# Mutations in an antibody Fv designed against a 4'-phosphopantetheinyl transferase domain

The target was a 4'-phosphopantetheinyl transferase domain-containing protein from Liquorilactobacillus.

Target sequence: MPLKVGVDLVTTARVKPLIDNQLAGFLQQFTANEQLEAAHCHDELLYFTERFAAKEAVLKSLNILIKREFFVEIETLNNGFGKPVPHISGSVKEIFTGKKLQQLDLSLSYENGFVIAIAVVN

Starting Fv, numbered sequentially along each chain: VH: EVQLVESGGGLVKPGGSLRLSCAASGFFFNLYIMHWVRQAPGKGLEWVSSIDPDGTNTYYADSVKGRFTISRDNSGNSLFLQMNSLRVEDTAVYYCARGVDLSSGSNEGDEILNWGQGTLVTVSS VL: QSVLTQTPSASGTPGQRVTISCSGSRSNIGSYSVYWFQQFPGAAPQLLIYRNNERDSGVPARFSGSKSDTSASLAISGLRSEDEAHYYCAAYDSSTNSVVFGGGTKVTVL

The predicted pose of the binder on its target:
Amino acid sequence: MPLKVGVDLVTTARVKPLIDNQLAGFLQQFTANEQLEAAHCHDELLYFTERFAAKEAVLKSLNILIKREFFVEIETLNNGFGKPVPHISGSVKEIFTGKKLQQLDLSLSYENGFVIAIAVVN
Amino acid sequence: EVQLVESGGGLVKPGGSLRLSCAASGFFFNLYIMHWVRQAPGKGLEWVSSIDPDGTNTYYADSVKGRFTISRDNSGNSLFLQMNSLRVEDTAVYYCARGVDLSSGSNEGDEILNWGQGTLVTVSS
Amino acid sequence: QSVLTQTPSASGTPGQRVTISCSGSRSNIGSYSVYWFQQFPGAAPQLLIYRNNERDSGVPARFSGSKSDTSASLAISGLRSEDEAHYYCAAYDSSTNSVVFGGGTKVTVL
């Protein structure tokens, strides 16, 4: 099975107005666990920007049209060592298993207001 | 760093009124449910009131309904509690608290994560 | 009266394990996450455990939480004199649409 890769680049400047304007659809794109983890972070803006980029990267790796209703089905939480670990559910998981994929991994990096997310599936 | 600073406590006679304020910083205030929780001297914690992130829904303990009003100013990062018809049993330290509203469609519920240092309200004749 | 029931006190000698229980109902602990707060004399409560068993930042590993059915427990292993405080459990309660608290447990280090 060849590897599939999705990459996304998101600026904190793009996400900040979504938070500042308290857009109802924004928070609904994040799971309860992600919202709780954000509340515990020192840098909320970076946290939300990272998870936003992660969701887009995963969808791109699956060659799925990016739609906001899919975002809550792609959850990324930090493990006990601070590593972001992705989990998928719902329609996205059905597509993942329907493509006979078995593994999903994710890497995040940021610098100077830019977040990059890389999702790898096989 | 999350900071919550209460003010407006003091001594007031039964039947009087008092307005508490809480100044918030270090987080996006408009994203979080806010609570007032009180603690009578030598007693445990008692939830008083909550307000949704956008201010659309408010919730009150039965003991304060009709007498207390919670409000928020999201542009000013401030939470308020208007207390009317005060009684001796309202004597307590009042804490401002930040929560996450996870009750809708979730097994997490509303949760309190951060507390201010409290402001003392004494109701005495 | 507190909605959640805690034993008022618990004690141990340094190095011992102390367990604090918190009893609720289907409308609170049975359906929603349990939170634990530590409160030192004269100070505000501080978050200790959230989501039943997750330690807040900076909380030592000797603190652990668990939940079964409508009851929750906080355990302090390797008890230290600095653990002497009041401990409160809390949970959301769907019947009142509010956060409910236990009555608190004073932990004494002998």

All structures and effects reported here are predictions from a structural model and have not been verified by experiment.

## The CDR-H1 loop

Mutating VH Ile33 to Thr was predicted to weaken binding relative to the starting design. Ile33 had no stable contact with the target, yet the candidate could not be placed on it reliably. Contacts did not explain this, although the smaller, more polar side chain may have supported the loop less well.

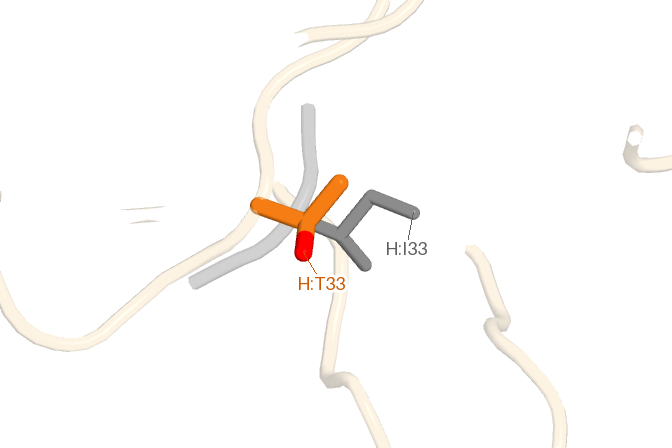
VH Ile33 to Thr, with no target residue near enough to draw; close-ups show the old side chain in gray, the new one in orange and target residues in blue. These views use one predicted model apiece and draw its polar contacts as dashes; only those that persist from model to model count as bonds in the text.

VH Tyr32 to Glu was predicted to weaken binding greatly. The tyrosine had rested against target Ala39 and Glu44 and formed a hydrogen bond with Glu44, whereas the candidate had no dependable binding geometry. Glutamate probably failed to replace the ring's packing and brought a negative charge toward an acidic partner.

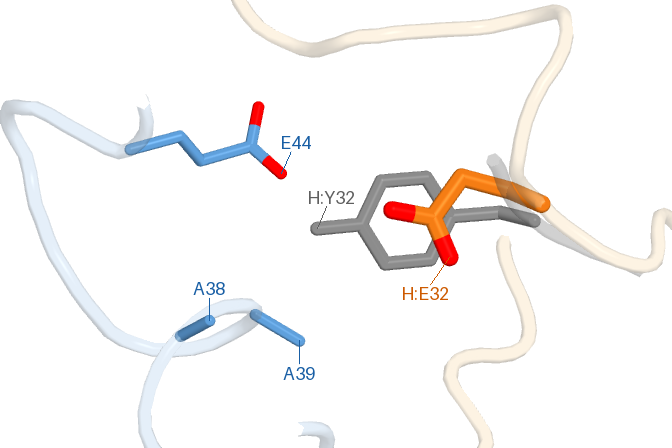
VH Tyr32 to Glu, overlaid on the earlier design's pose, with target Ala38, Ala39 and Glu44.

Changing VH Asn30 to Lys was predicted to strengthen binding. Asparagine had hydrogen-bonded to the backbone of target Ile19 and, through its own backbone, to Gln22, which it also lay against. Lysine instead packed against Ile19 and formed a salt bridge with target Asp20, which plausibly outweighed the like charge of nearby target Lys16.

Elsewhere, VH Leu31, Leu102 and Glu108 gained contact with target Glu44, Gln35 and Ala32, respectively. VH Phe28 left target Leu45, and VH Leu113 and VL Tyr50 left target Leu36. This candidate became the best design so far, and Lys30 was carried forward.

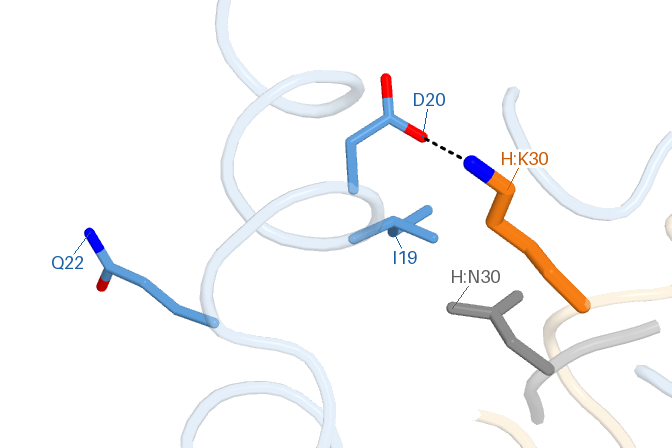
VH Asn30 to Lys, with target Ile19, Asp20 and Gln22.

## CDR-H3 and the surface around target Leu36

For VH Gly99 to Ala, the prediction was weaker binding than in the best design so far. Neither residue touched the target consistently, so contacts offered no explanation. Glycine may have allowed a backbone shape or tight fit at the base of the loop that a methyl group disturbed.

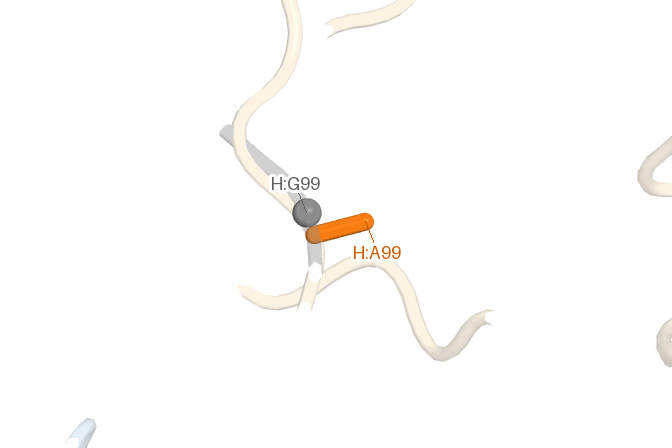
VH Gly99 to Ala, with no target residue in drawing range.

Replacing VH Glu108 with Tyr was predicted to weaken binding sharply. Glutamate had lain against target Ala32, but tyrosine found no lasting partner, and the hydrogen bond between VL Asp56 and target His40 also disappeared. The bulky ring may have shifted the loop, though these small losses did not fully account for so large an effect.

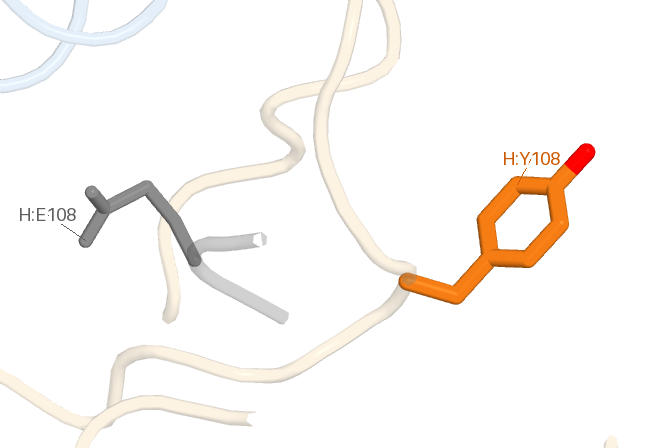
VH Glu108 to Tyr, with the old binder overlaid on the new pose and no target residue close enough to show.

VH Asp101 to Glu was also predicted to weaken binding severely. Aspartate had only grazed target Gln35, and with glutamate the complex could not be modelled with confidence. Because the charge was unchanged, the added methylene may have upset a local arrangement within CDR-H3.

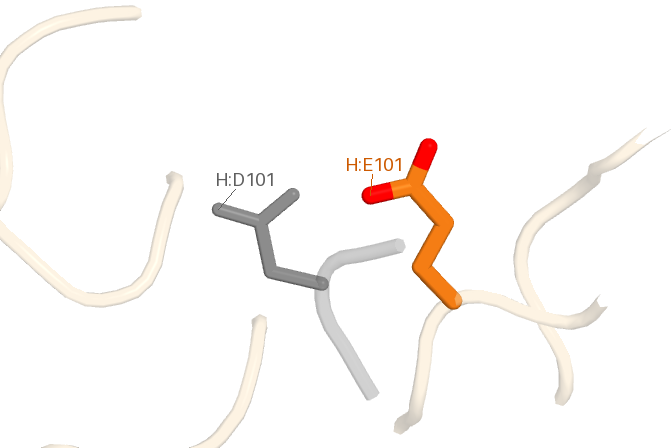
VH Asp101 to Glu, with no target residue near enough to appear.

The mutation of VH Glu111 to Leu was predicted to strengthen binding. Both residues packed against target Leu36, so the likely benefit was a nonpolar neighbor for that leucine in place of a carboxylate. The gain came even though VH Glu108 lost contact with target Ala32, and both VH Leu113 and VL Asp56 lost contact with target His40. Leu111 joined Lys30 in the best design so far.

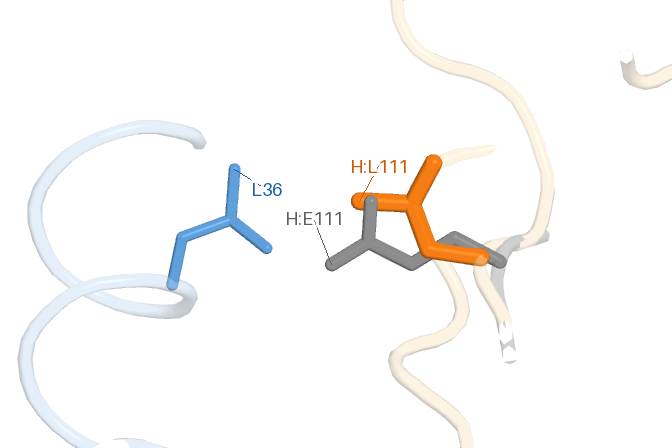
VH Glu111 to Leu, with target Leu36.

## The CDR-H2 loop

VH Asn57 to Thr left predicted binding essentially unchanged. Neither side chain engaged the target steadily, consistent with a position that tolerated an exchange of small polar residues. Asn57 was retained.

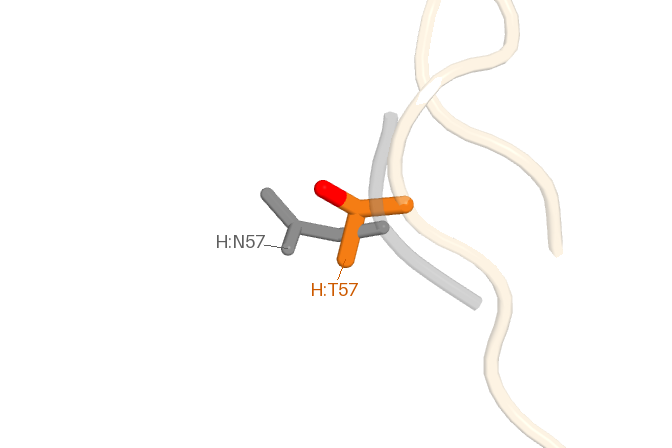
VH Asn57 to Thr, with no target residue within drawing distance.

Mutating VH Thr56 to Ser likewise made no appreciable difference to predicted binding. The change kept the hydroxyl and removed a methyl group at a position without persistent target contacts. The best design so far kept its threonine.

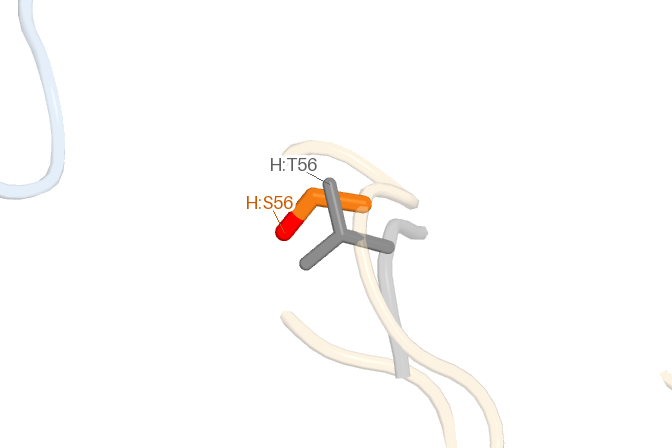
VH Thr56 to Ser, with no target residue close enough to include.

## CDR-H1 and the surface around target Ile19

VH Leu31 to Asp was predicted to weaken binding drastically. Leucine had packed against target Ile19 and Glu44, and the candidate lacked a trustworthy pose. Aspartate was probably a poor match for both partners, offering little nonpolar surface to Ile19 and a repelling charge to Glu44.

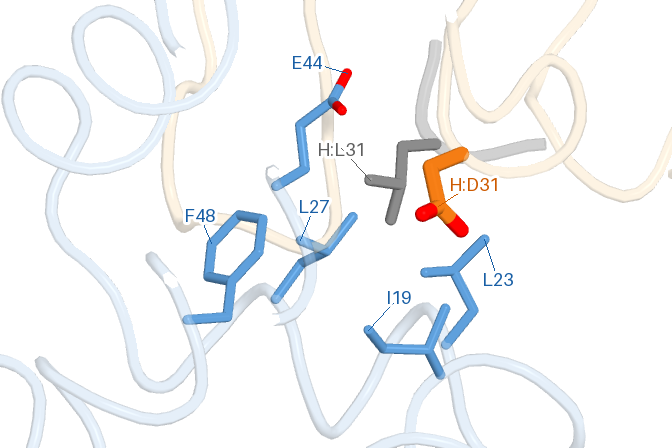
VH Leu31 to Asp, overlaid on the earlier design's pose, with target Ile19, Leu23, Leu27, Glu44 and Phe48.

Substituting VH Lys30 with His was predicted to weaken binding. The salt bridge to target Asp20 gave way to packing against Ile19 and a hydrogen bond to its backbone. VH Leu31 traded target Glu44 for Leu27, VH Val100 left target Leu36, and VH Leu113 and VL Asp56 returned to target His40. Histidine is shorter than lysine and mostly neutral, so the missing ion pair was a likely cause.

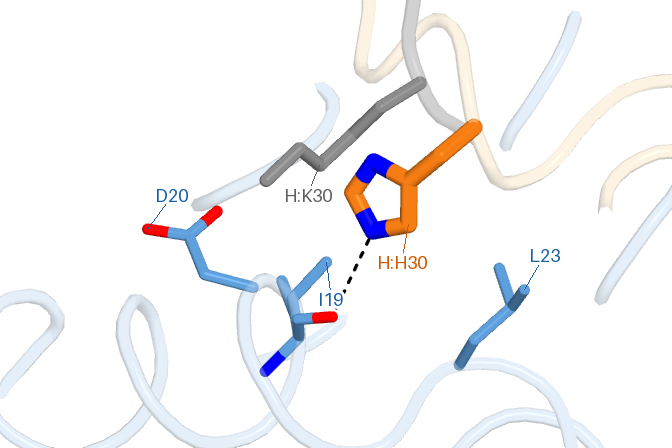
VH Lys30 to His, with target Ile19, Asp20 and Leu23.

With VH Phe28 changed to Asn, binding was predicted to weaken substantially. The ring had packed against target Lys16, Ile19 and Glu44, whereas asparagine preserved only the backbone hydrogen bond to Glu44. VH Leu113 regained contact with target His40, but this did not compensate. The position's value therefore appeared to depend heavily on side-chain packing.

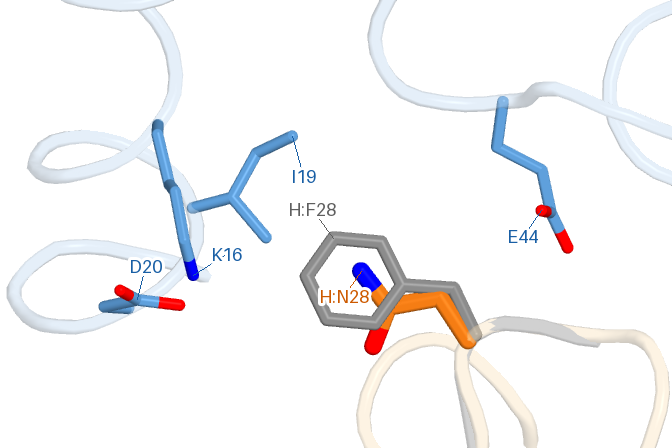
VH Phe28 to Asn, with target Lys16, Ile19, Asp20 and Glu44.

VH Lys30 to Arg was predicted to weaken binding. Although arginine kept the positive charge, it hydrogen-bonded to the backbone of target Asp20 instead of forming the salt bridge. Renewed contacts from VH Leu113 and VL Asp56 to target His40 did not offset the change. Of the residues tried here, only lysine made the ion pair, suggesting that the reach and shape of the charged group mattered.

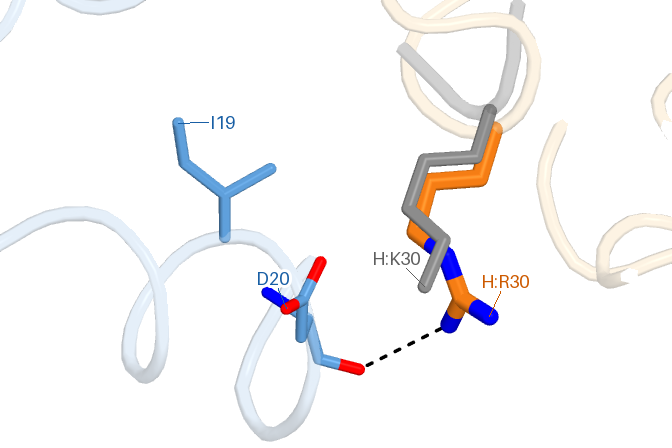
VH Lys30 to Arg, with target Ile19 and Asp20.

## CDR-H3 and the surface from target Ala32 to His40

Changing VH Asp110 to Ile was predicted to strengthen binding. Neither residue held a steady contact with the target. VL Asp56 recovered its hydrogen bond to target His40, while VH Val100 lost contact with target Leu36. That hydrogen bond had also returned in less favorable candidates, so it was not a sufficient explanation, and an indirect effect on loop shape or charge was possible. Ile110 was added to the best design so far.

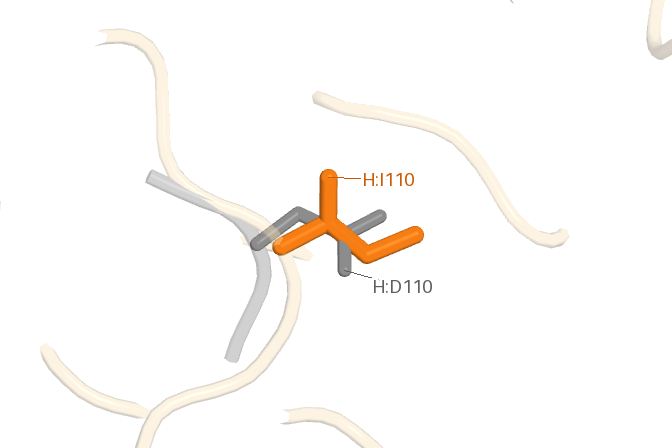
VH Asp110 to Ile, with no target residue near enough to be shown.

VH Leu102 to Tyr was predicted to weaken binding considerably. Leucine had fitted against target Ala32, Gln35 and Leu36, but tyrosine kept only Ala32. VH Leu31 also lost target Ile19, while VH Pro53, Val100 and Leu113 picked up target Leu27, Gln35 and Leu36, respectively. These shifts suggested that the larger, flat ring did not fit against the helix and displaced the Fv.

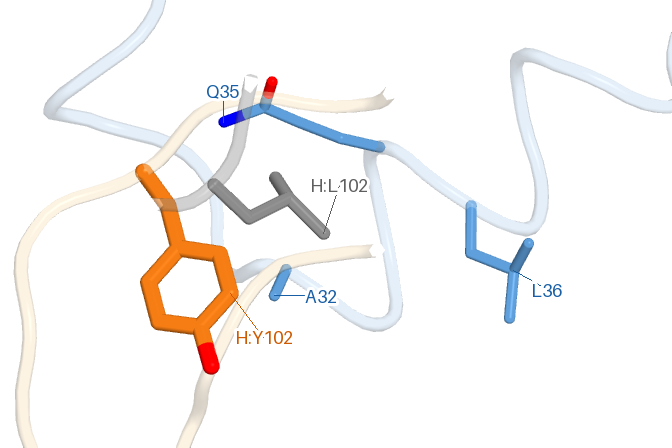
VH Leu102 to Tyr, with target Ala32, Gln35 and Leu36.

Mutating VH Arg98 to Leu was predicted to weaken binding markedly. Arginine had packed against target Ala39 and hydrogen-bonded to its backbone, whereas leucine made no sustained contact. Added packing between VH Lys30 and target Ile19 did not make up the loss. Leucine probably lacked the reach for this site, and its side chain cannot donate a hydrogen bond.

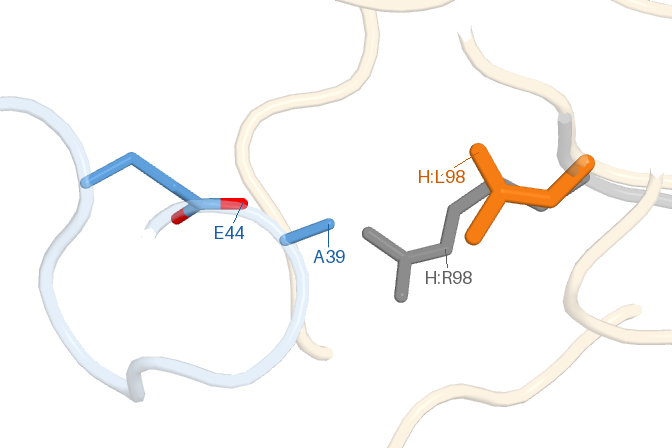
VH Arg98 to Leu, with target Ala39 and Glu44.

## The resulting interface

The best design overall carried VH Asn30 to Lys, Glu111 to Leu and Asp110 to Ile. It was predicted to bind far more strongly than the starting Fv, and its interface was modelled with confidence.

Final design: VH: EVQLVESGGGLVKPGGSLRLSCAASGFFFKLYIMHWVRQAPGKGLEWVSSIDPDGTNTYYADSVKGRFTISRDNSGNSLFLQMNSLRVEDTAVYYCARGVDLSSGSNEGILILNWGQGTLVTVSS VL: QSVLTQTPSASGTPGQRVTISCSGSRSNIGSYSVYWFQQFPGAAPQLLIYRNNERDSGVPARFSGSKSDTSASLAISGLRSEDEAHYYCAAYDSSTNSVVFGGGTKVTVL

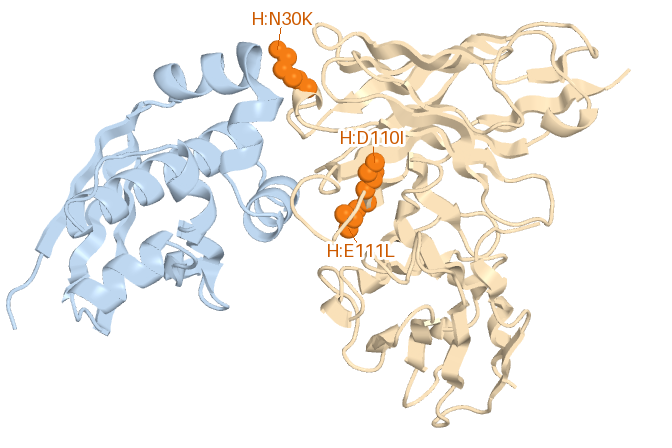
The final complex, with the target in pale blue, the Fv in pale orange and side chains that differ from the start as orange spheres.

The predictions favored CDR-H1 side chains that packed across target Ile19, Glu44, Phe48 and Ala39: aromatic Phe28, aliphatic Leu31, and Tyr32 with its hydrogen bond to Glu44. At the edge of this patch, VH Lys30 paired with target Asp20 and was preferred over Asn, His or Arg.

In CDR-H3, they favored the long hydrogen-bond donor Arg98 at the backbone of target Ala39 and the branched, nonpolar Leu102 against target Ala32, Gln35 and Leu36. Hydrophobic residues were preferred over acidic ones at VH 110 and 111, although neither was among the final model's steady contacts. VH Pro53 at target Leu23, VL Arg51 at Asn33 and Leu36, and VL Asp56 at His40 completed the interface but were not varied.

The predictions disfavored acidic side chains facing target Glu44, a small polar residue at VH 28, Leu at VH 98, and Tyr at VH 102 or 108. They also favored leaving VH Ile33, Gly99 and Asp101 intact, since even modest changes there were costly despite little or no direct contact with the target.